Designing a minibinder against a PUM-HD domain

The target is a PUM-HD domain-containing protein from Pentapetalae: MEEIMSTVSMLAQDQYGNYVIQHVLEHGKPDERTVIITELAGKIVQMSQQKFASNVVEKCLTFGGPEERELLVNEMLGTTDENEPLQAMMKDQFANYVVQKVLETCDDQQRELILTRIKVHLNALKKYTYGKHIVARVEKLVAAGERRSLQSMNQPQVA

The starting binder has 82 residues: SDDDDERARRFWRLMFVVARIIVLMRRGLVTEEIEEAAEEAVEEAEEVLEEEDVEEADRELIAALLEILEELLRERRRRRRQ

Predicted complex (target, then binder):
């Protein structure tokens, strides 16, 4: 297993290896998923910005357990207010889809934290010449996340 | 249960070994040691494919990786002959 841990990061970024990692995340045992997710922890922001590894991160969020998702979300939020991983991720061609996956899979407390942080970055994003496309994408993320949060708080399922 | 867990671990170790060898060979990082490991992995993968209790998704993945690995080995052998 330690040999596998040393190669997880390499395979996740590979045009062929990423499929093996995704396969284990979907079909593997819980302890095998934990090994993969633990190895990628600390690297999630970086991996989310990579063409092949971004798909692996989405699968970590989809198939990981609550504790594992919390670990990944906390990394995206950063440890201090000077660490702005979400801003980099929202601007990135691959990582913005990871942020959308987070909003689909996280619990209500984490979703509120993420949405609050995203709204702070919307003001900063208005300064960039790429404006409309980046802002529209981020606003779509916020709208989708708010819709999900409202559904889980107080709206019953349609009878 | 214990036998299923051990089989699953062996299968995943094989898959990661095969994938790692493919990555290294495609990047041109081929040593005699890596070639030998690749040939051993082909044999082990073929044994796994003959097992009746392998799930279809797992069988499809290992078969696809085996085809890639075998092609890389054939290309390596052609280059050595020239």
């Amino acid at each position: 297993m330690e040999e596998i841990m040393s190669t997880v990061s390499m395979l996740a970024q590979d045009q062929y290896g990423n499929y093996v990692i995704q396969h284990v995340l979907e079909h593997g045992k819980p302890d095998e998923r934990t090994v993969i997710i633990t190895e990628l922890a600390g690297k999630i922001v970086q991996m989310s910005q990579q063409k092949f590894a971004s798909n692996v991160v989405e699968k970590c969020l989809t198939f990981g357990g609550p504790e594992e998702r919390e670990l990944l979300v906390n990394e995206m939020l950063g440890t201090t207010d000077e660490n702005e991983p979400l801003q980099a991720m929202m601007k990135d061609q691959f990582a913005n889809y990871v942020v959308q996956k987070v909003l689909e899979t996280c619990d209500d407390q984490q979703r509120e934290l993420i949405l609050t942080r995203i709204k702070v970055h919307l003001n900063a994003l208005k300064k960039y010449t790429y404006g409309k496309h980046i802002v529209a994408r981020v606003e779509k993320l916020v709208a989708a996340g708010e819709r999900r949060s409202l559904q889980s708080m107080n709206q019953p399922q349609v009878a | 249960s214990d036998d299923d867990d051990e089989r699953a671990r062996r299968f995943w170790r094989l898959m990661f070994v095969v994938a790692r060898i493919i990555v290294l060979m495609r990047r041109g990082l081929v040593t005699e040691e890596i070639e030998e490991a690749a040939e051993e992995a082909v044999e082990e993968a073929e044994e796994v494919l003959e097992e009746e209790d392998v799930e279809e998704a797992d069988r499809e993945l290992i078969a696809a990786l085996l085809e890639i690995l075998e092609e890389l080995l054939r290309e390596r052998r052609r280059r050595r002959r020239q």

All structures and effects on binding here are a prediction model's estimates, not measurements.

1. The starting binder, our initial baseline, has no reliable placement on the target. What happens with arginine in place of Ala8 and leucine in place of Ala19, both in its first helix? The design ranks worse and is dropped. It too lacks a settled pose, so contacts cannot explain the decline.

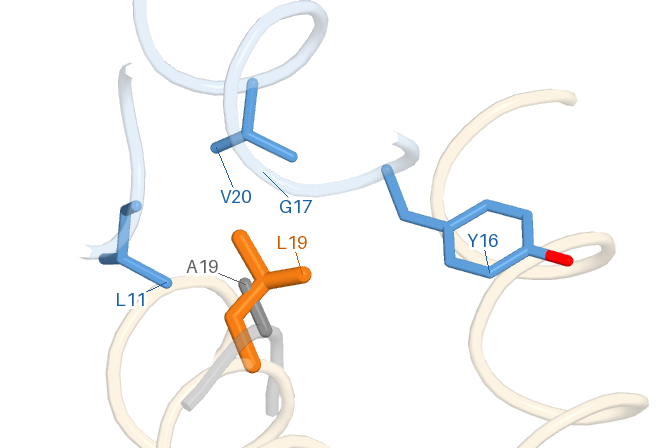
Leucine in place of binder Ala19 near target Leu11, Tyr16 and Val20, with the old side chain gray, the new one orange and target residues blue. Here and below, any dashes link polar atoms that lie close in one sampled model; a bond that most other predictions lack is treated as absent in the text.

2. How does the binder fare with glutamate in place of Asp4, a first-helix residue with no established contacts? Its rank hardly moves, and the baseline stays. The edit keeps the negative charge and adds only a little length, and placement remains uncertain.

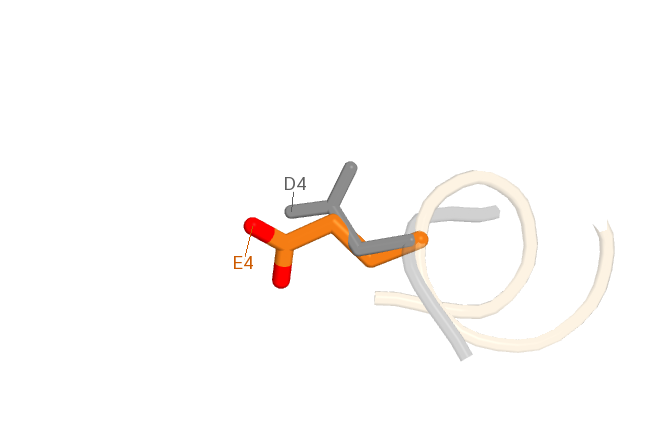
Glutamate in place of binder Asp4, with the old binder overlaid on the new pose and no target residue close enough to draw.

3. What about glutamate in place of both Asp58 and Ile68, in the still unplaced binder's third helix? This is a poorer predicted binder and is set aside. No dependable pose emerges. Trading a hydrophobic side chain for a charge at 68 is the more drastic edit, but their effects cannot be separated.

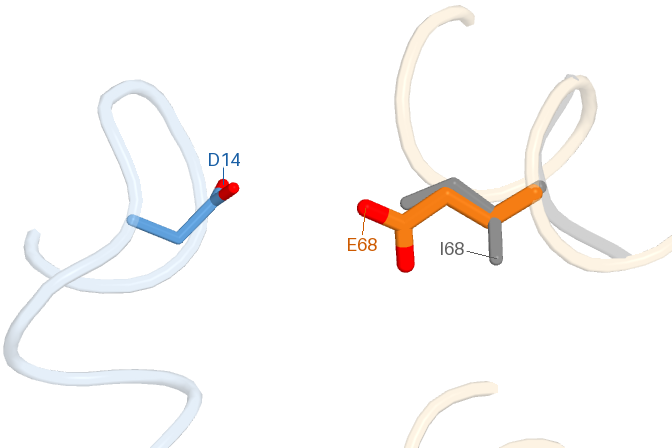
Glutamate in place of binder Ile68 near target Asp14, with the old binder overlaid on the new pose.

4. Neither Val48 in the binder's second helix nor Ala64 in its third has a known contact. What follows from alanine in place of Val48 and phenylalanine in place of Ala64? Predicted binding is far stronger, and this becomes the baseline. The binder now docks convincingly, with Phe64 against the target's Tyr16 and Ala48 making no consistent target contact. Aromatic packing plausibly anchors the pose, though Ala48 could contribute through the fold.

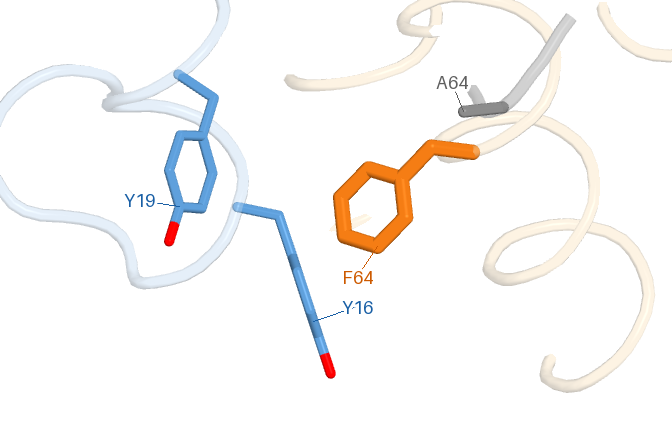
Phenylalanine in place of binder Ala64, with target Tyr16 and Tyr19.

5. The binder's Arg20 rests against the target's Thr7, and Phe64 against Tyr16. What do tyrosine in place of Arg20 and leucine in place of Phe64 do? The design ranks far worse and is discarded. Its pose becomes uncertain. Losing the aromatic ring at 64 or the flexible, charged side chain at 20 could be responsible.

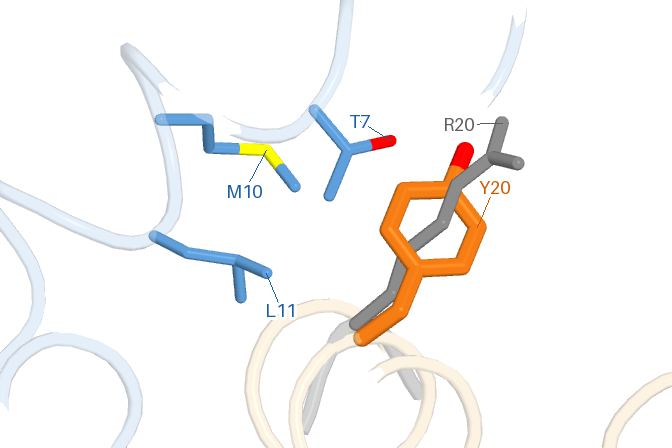
Tyrosine in place of binder Arg20, with target Thr7, Met10 and Leu11.

6. Phe16, in the binder's first helix, lies among the target's Ile4, Leu11, Val20, Ile21 and Val24. How does isoleucine in place of Phe16 compare? It is predicted to impair binding, so phenylalanine stays. Isoleucine retains only Leu11 and Val20, and the binder's Met15, Arg27 and Leu61 also lose contacts, although its Arg20 gains a salt bridge to target Glu3. The shorter, branched side chain probably underfills this hydrophobic patch.

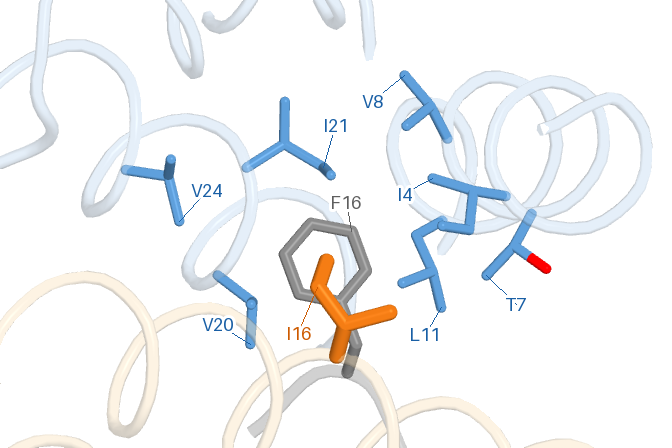
Isoleucine in place of binder Phe16, with target residues including Leu11, Val20, Ile21 and Val24.

7. Ala57, in the binder's third helix, only grazes the target's His23 and His27. What comes of tyrosine in place of Ala57? The design ranks better and takes over as the baseline. Tyrosine lies against both histidines, its broad ring likely covering surface that a methyl group can scarcely reach.

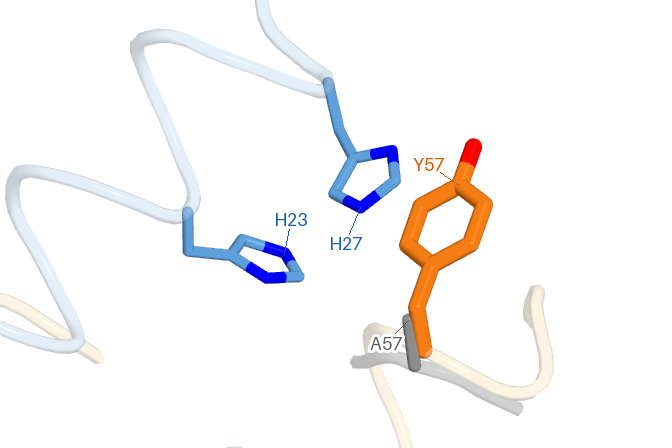
Tyrosine in place of binder Ala57, with target His23 and His27.

8. The binder's first-helix Val23 meets the target's Met10 and Asp14. What is the effect of arginine in place of Val23? Predicted binding is far weaker, and valine is retained. Although arginine might have paired with the aspartate, no reliable pose remains. Perhaps a charged group is a poor substitute for nonpolar packing beside the methionine.

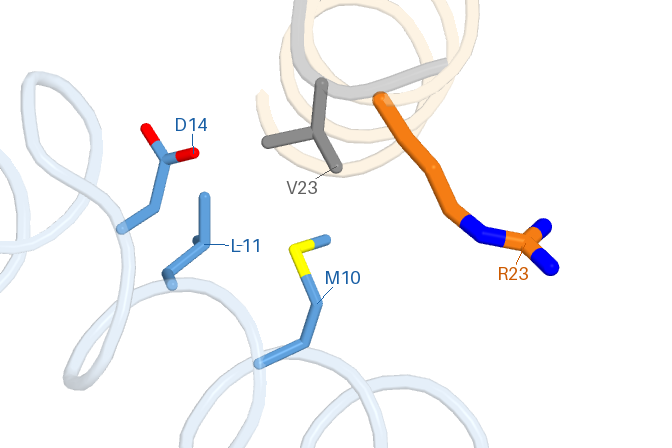
Arginine in place of binder Val23, with target Met10, Leu11 and Asp14.

9. With the binder's Tyr57 lying against the target's His23 and His27, what does asparagine in place of Tyr57 bring? It makes a poorer predicted binder, so the baseline stands. Asparagine still meets both histidines and even forms a hydrogen bond to His27. That bond apparently does not repay the loss of a large aromatic surface.

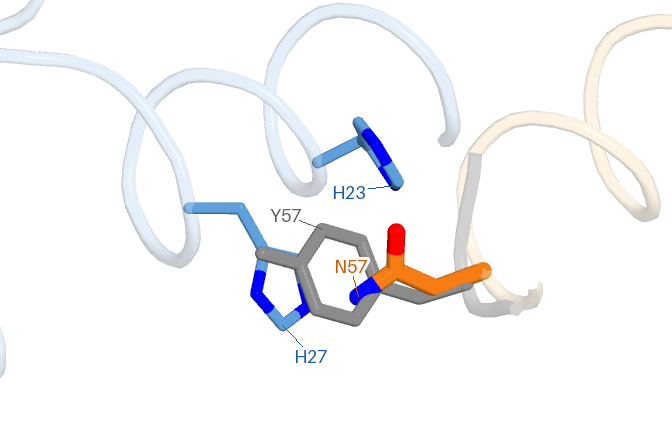
Asparagine in place of binder Tyr57, with target His23 and His27.

10. Arg9, in the binder's first helix, forms a salt bridge with the target's Glu32. What changes with tyrosine in place of Arg9? The rank is about the same, and the edit is not adopted. Tyrosine merely brushes Glu32, suggesting that the salt bridge adds little, as is common for charge pairs exposed to water.

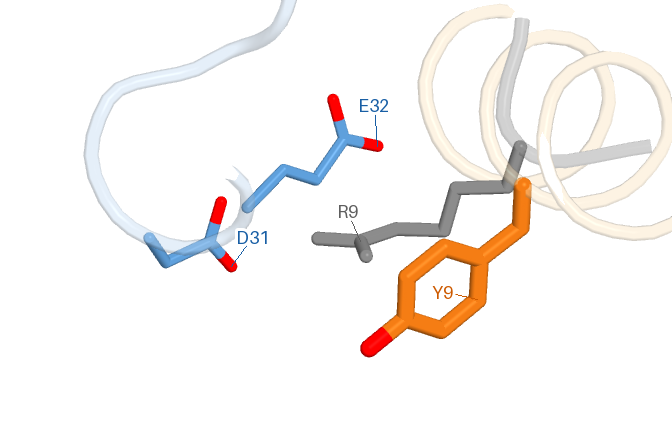
Tyrosine in place of binder Arg9, with target Asp31 and Glu32.

11. The binder's Ala19 sits against the target's Leu11, and Tyr57 against His23 and His27. How do lysine in place of Ala19 and threonine in place of Tyr57 fare? Together they are predicted to impair binding greatly, and neither is kept. The binder loses its settled placement. Lysine brings bulk and charge to a nonpolar contact while threonine gives up the ring, so either or both may be at fault.

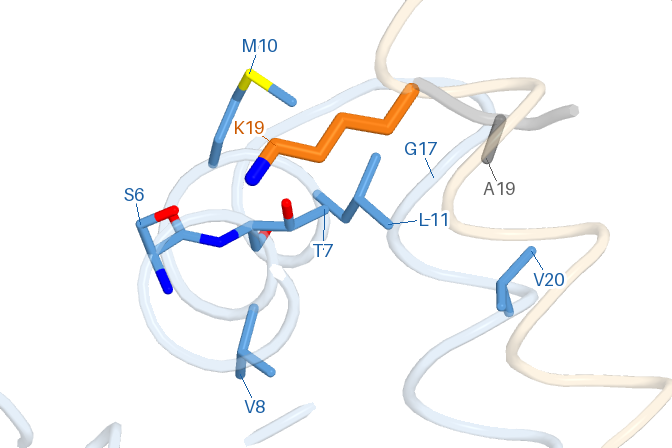
Lysine in place of binder Ala19, overlaid on the earlier pose, with target residues including Thr7, Leu11 and Val20.

12. Trp12, in the binder's first helix, contacts the target's Val24 and Glu32. Where does histidine in place of Trp12 leave the design? It is a better predicted binder and becomes the baseline. Histidine keeps both contacts and adds a hydrogen bond to Glu32. A compact polar ring seems to suit this border between nonpolar and acidic surface.

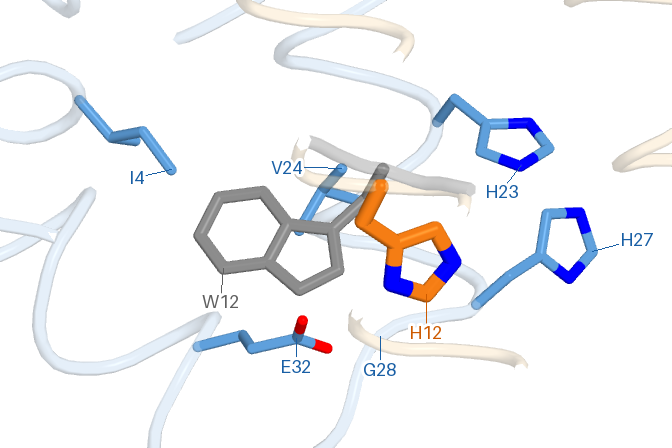
Histidine in place of binder Trp12, with target residues including Val24 and Glu32.

13. What about tryptophan in place of Tyr57, the binder's partner for the target's His23 and His27? Predicted binding is essentially unchanged, and tyrosine stays. Tryptophan rests on the same histidines, which suggests that one ring already covers the useful surface.

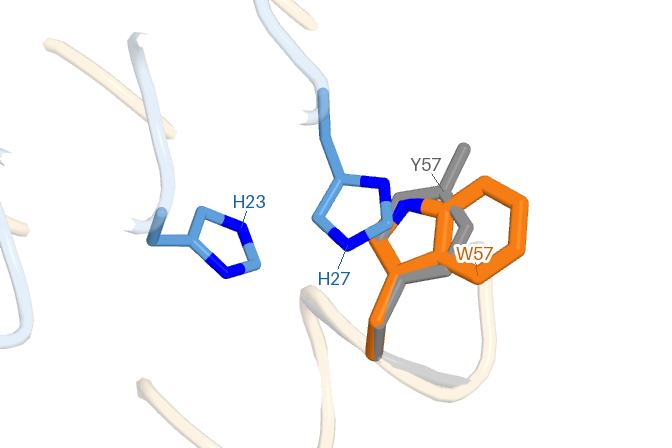
Tryptophan in place of binder Tyr57, with target His23 and His27.

14. In the binder's first helix, Arg13 has no lasting target contact, while Met15 touches the target's Val20 and His23. What results from valine in place of Arg13 and tryptophan in place of Met15? The design ranks far worse, and both edits are dropped. Val13 makes no regular contact and Trp15 keeps methionine's partners, but the pose shifts. The binder's Asp5 and Arg9 leave target Lys29, while its Phe16, Ala19 and Ile22 pick up target Met1, Ile4 and Leu11, respectively. The bulky tryptophan may displace the helix, though valine, a weak helix former, could also matter.

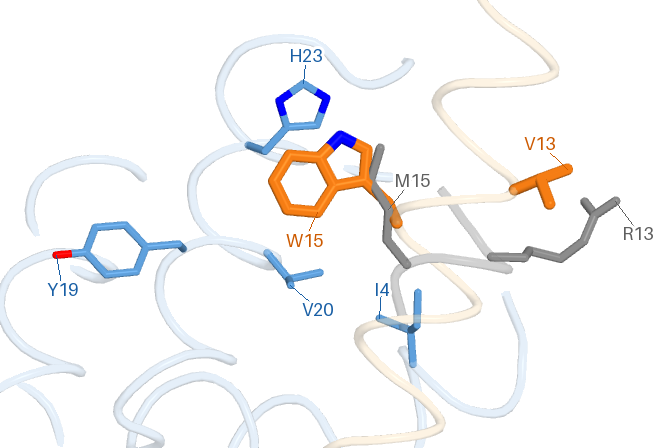
Tryptophan in place of binder Met15 and valine in place of Arg13, with target Ile4, Tyr19, Val20 and His23.

15. The binder's Ala19 rests on the target's hydrophobic Leu11. What does phenylalanine in place of Ala19 do on its own? It yields a far poorer predicted binder, so alanine remains. No trustworthy pose is found. The helix probably lies too close to the target for a large side chain, which would also fit the declines in designs carrying leucine or lysine here.

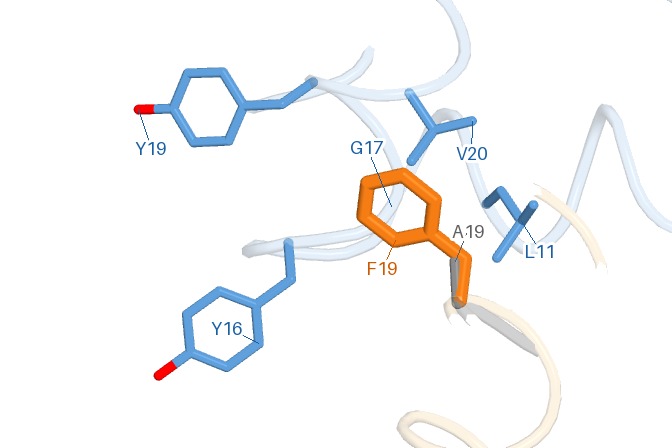
Phenylalanine in place of binder Ala19, overlaid on the earlier pose, with target residues including Leu11, Gly17 and Val20.

16. Leu65, in the binder's third helix, reaches the target's Val20. How does valine in place of Leu65 compare? Predicted binding is much weaker, and the baseline holds. Valine makes no steady target contact, and the pose shifts as in design 14, again giving up target Lys29. Leucine's extra reach appears to help seat the binder.

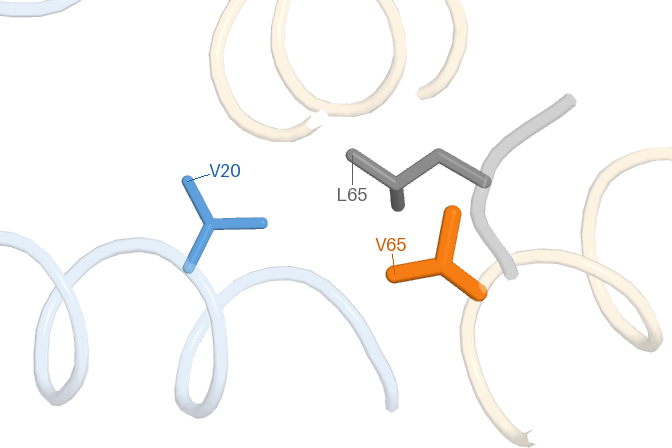
Valine in place of binder Leu65, with target Val20.

17. The binder's Val23 touches the target's Met10 and Asp14, and its Arg26 lies against Tyr16. What happens with tyrosine in place of both Val23 and Arg26? The design ranks level with the baseline and is not carried forward. Tyr23 keeps valine's partners and Tyr26 packs against and hydrogen-bonds to target Tyr16, but the binder's Arg20 loses its salt bridge to target Glu3. Gains and losses may cancel. Since a ring fits at 23 here, size alone probably does not explain arginine's result there.

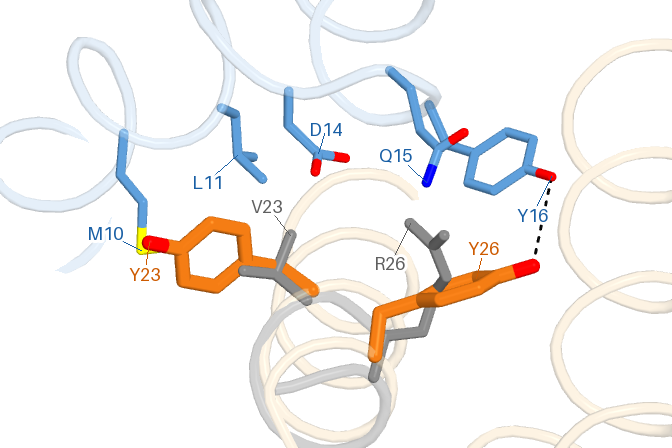
Tyrosine in place of binder Val23 and Arg26, with target residues including Met10, Asp14 and Tyr16.

18. The binder's Phe16 now contacts the target's Leu11, Val20, Ile21, Val24 and Ile36. How does isoleucine in place of Phe16 fare with Tyr57 and His12 present? It ranks far worse and is not kept. Isoleucine only skims target Thr7, Leu11, Val20 and Val24, and the binder's Met15 loses Val20 as its Ala19 gains it. Again, the patch seems to need the ring's volume.

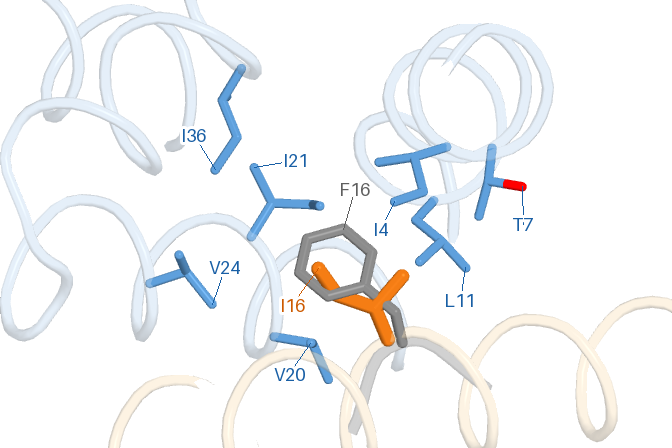
Isoleucine in place of binder Phe16, with target residues including Leu11, Val20, Val24 and Ile36.

The best overall is design 12, carrying His12, Ala48, Tyr57 and Phe64. It ranks far better than the start and has a confidently predicted interface.

Its sequence is: SDDDDERARRFHRLMFVVARIIVLMRRGLVTEEIEEAAEEAVEEAEEALEEEDVEEYDRELIAFLLEILEELLRERRRRRRQ

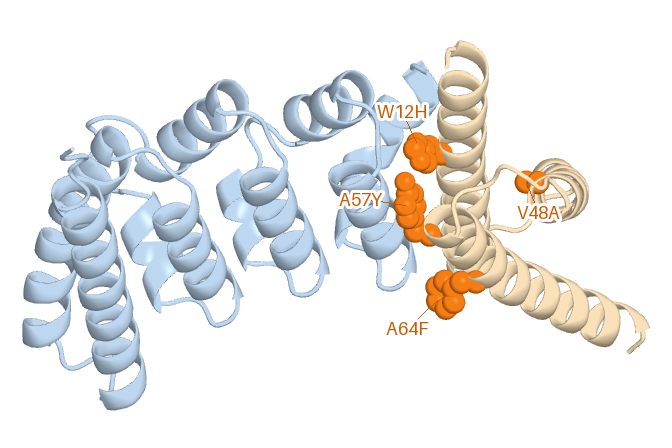
The final complex, with the target pale blue, the binder pale orange and side chains that differ from the start as orange spheres.

The predictions favor a closely fitted, largely hydrophobic face formed by the binder's first and third helices. At its center, Phe16 fills the target patch around Leu11, Val20 and Val24, tiny Ala19 sits against Leu11, and Leu65 reaches Val20. Around these, the model favors an aromatic ring at binder position 57 for the target's His23 and His27, histidine at 12 for Glu32, and an uncharged side chain at 23 beside Met10. Binder Phe64 on target Tyr16 and Met15 on Val20 and His23 also look worth keeping, though neither was tested alone.

The predictions disfavor enlarging binder position 19, shortening 16 or 65, placing arginine at 23, and trading the ring at 57 for a small polar group. Salt bridges and hydrogen bonds appear to be no substitute for that close packing.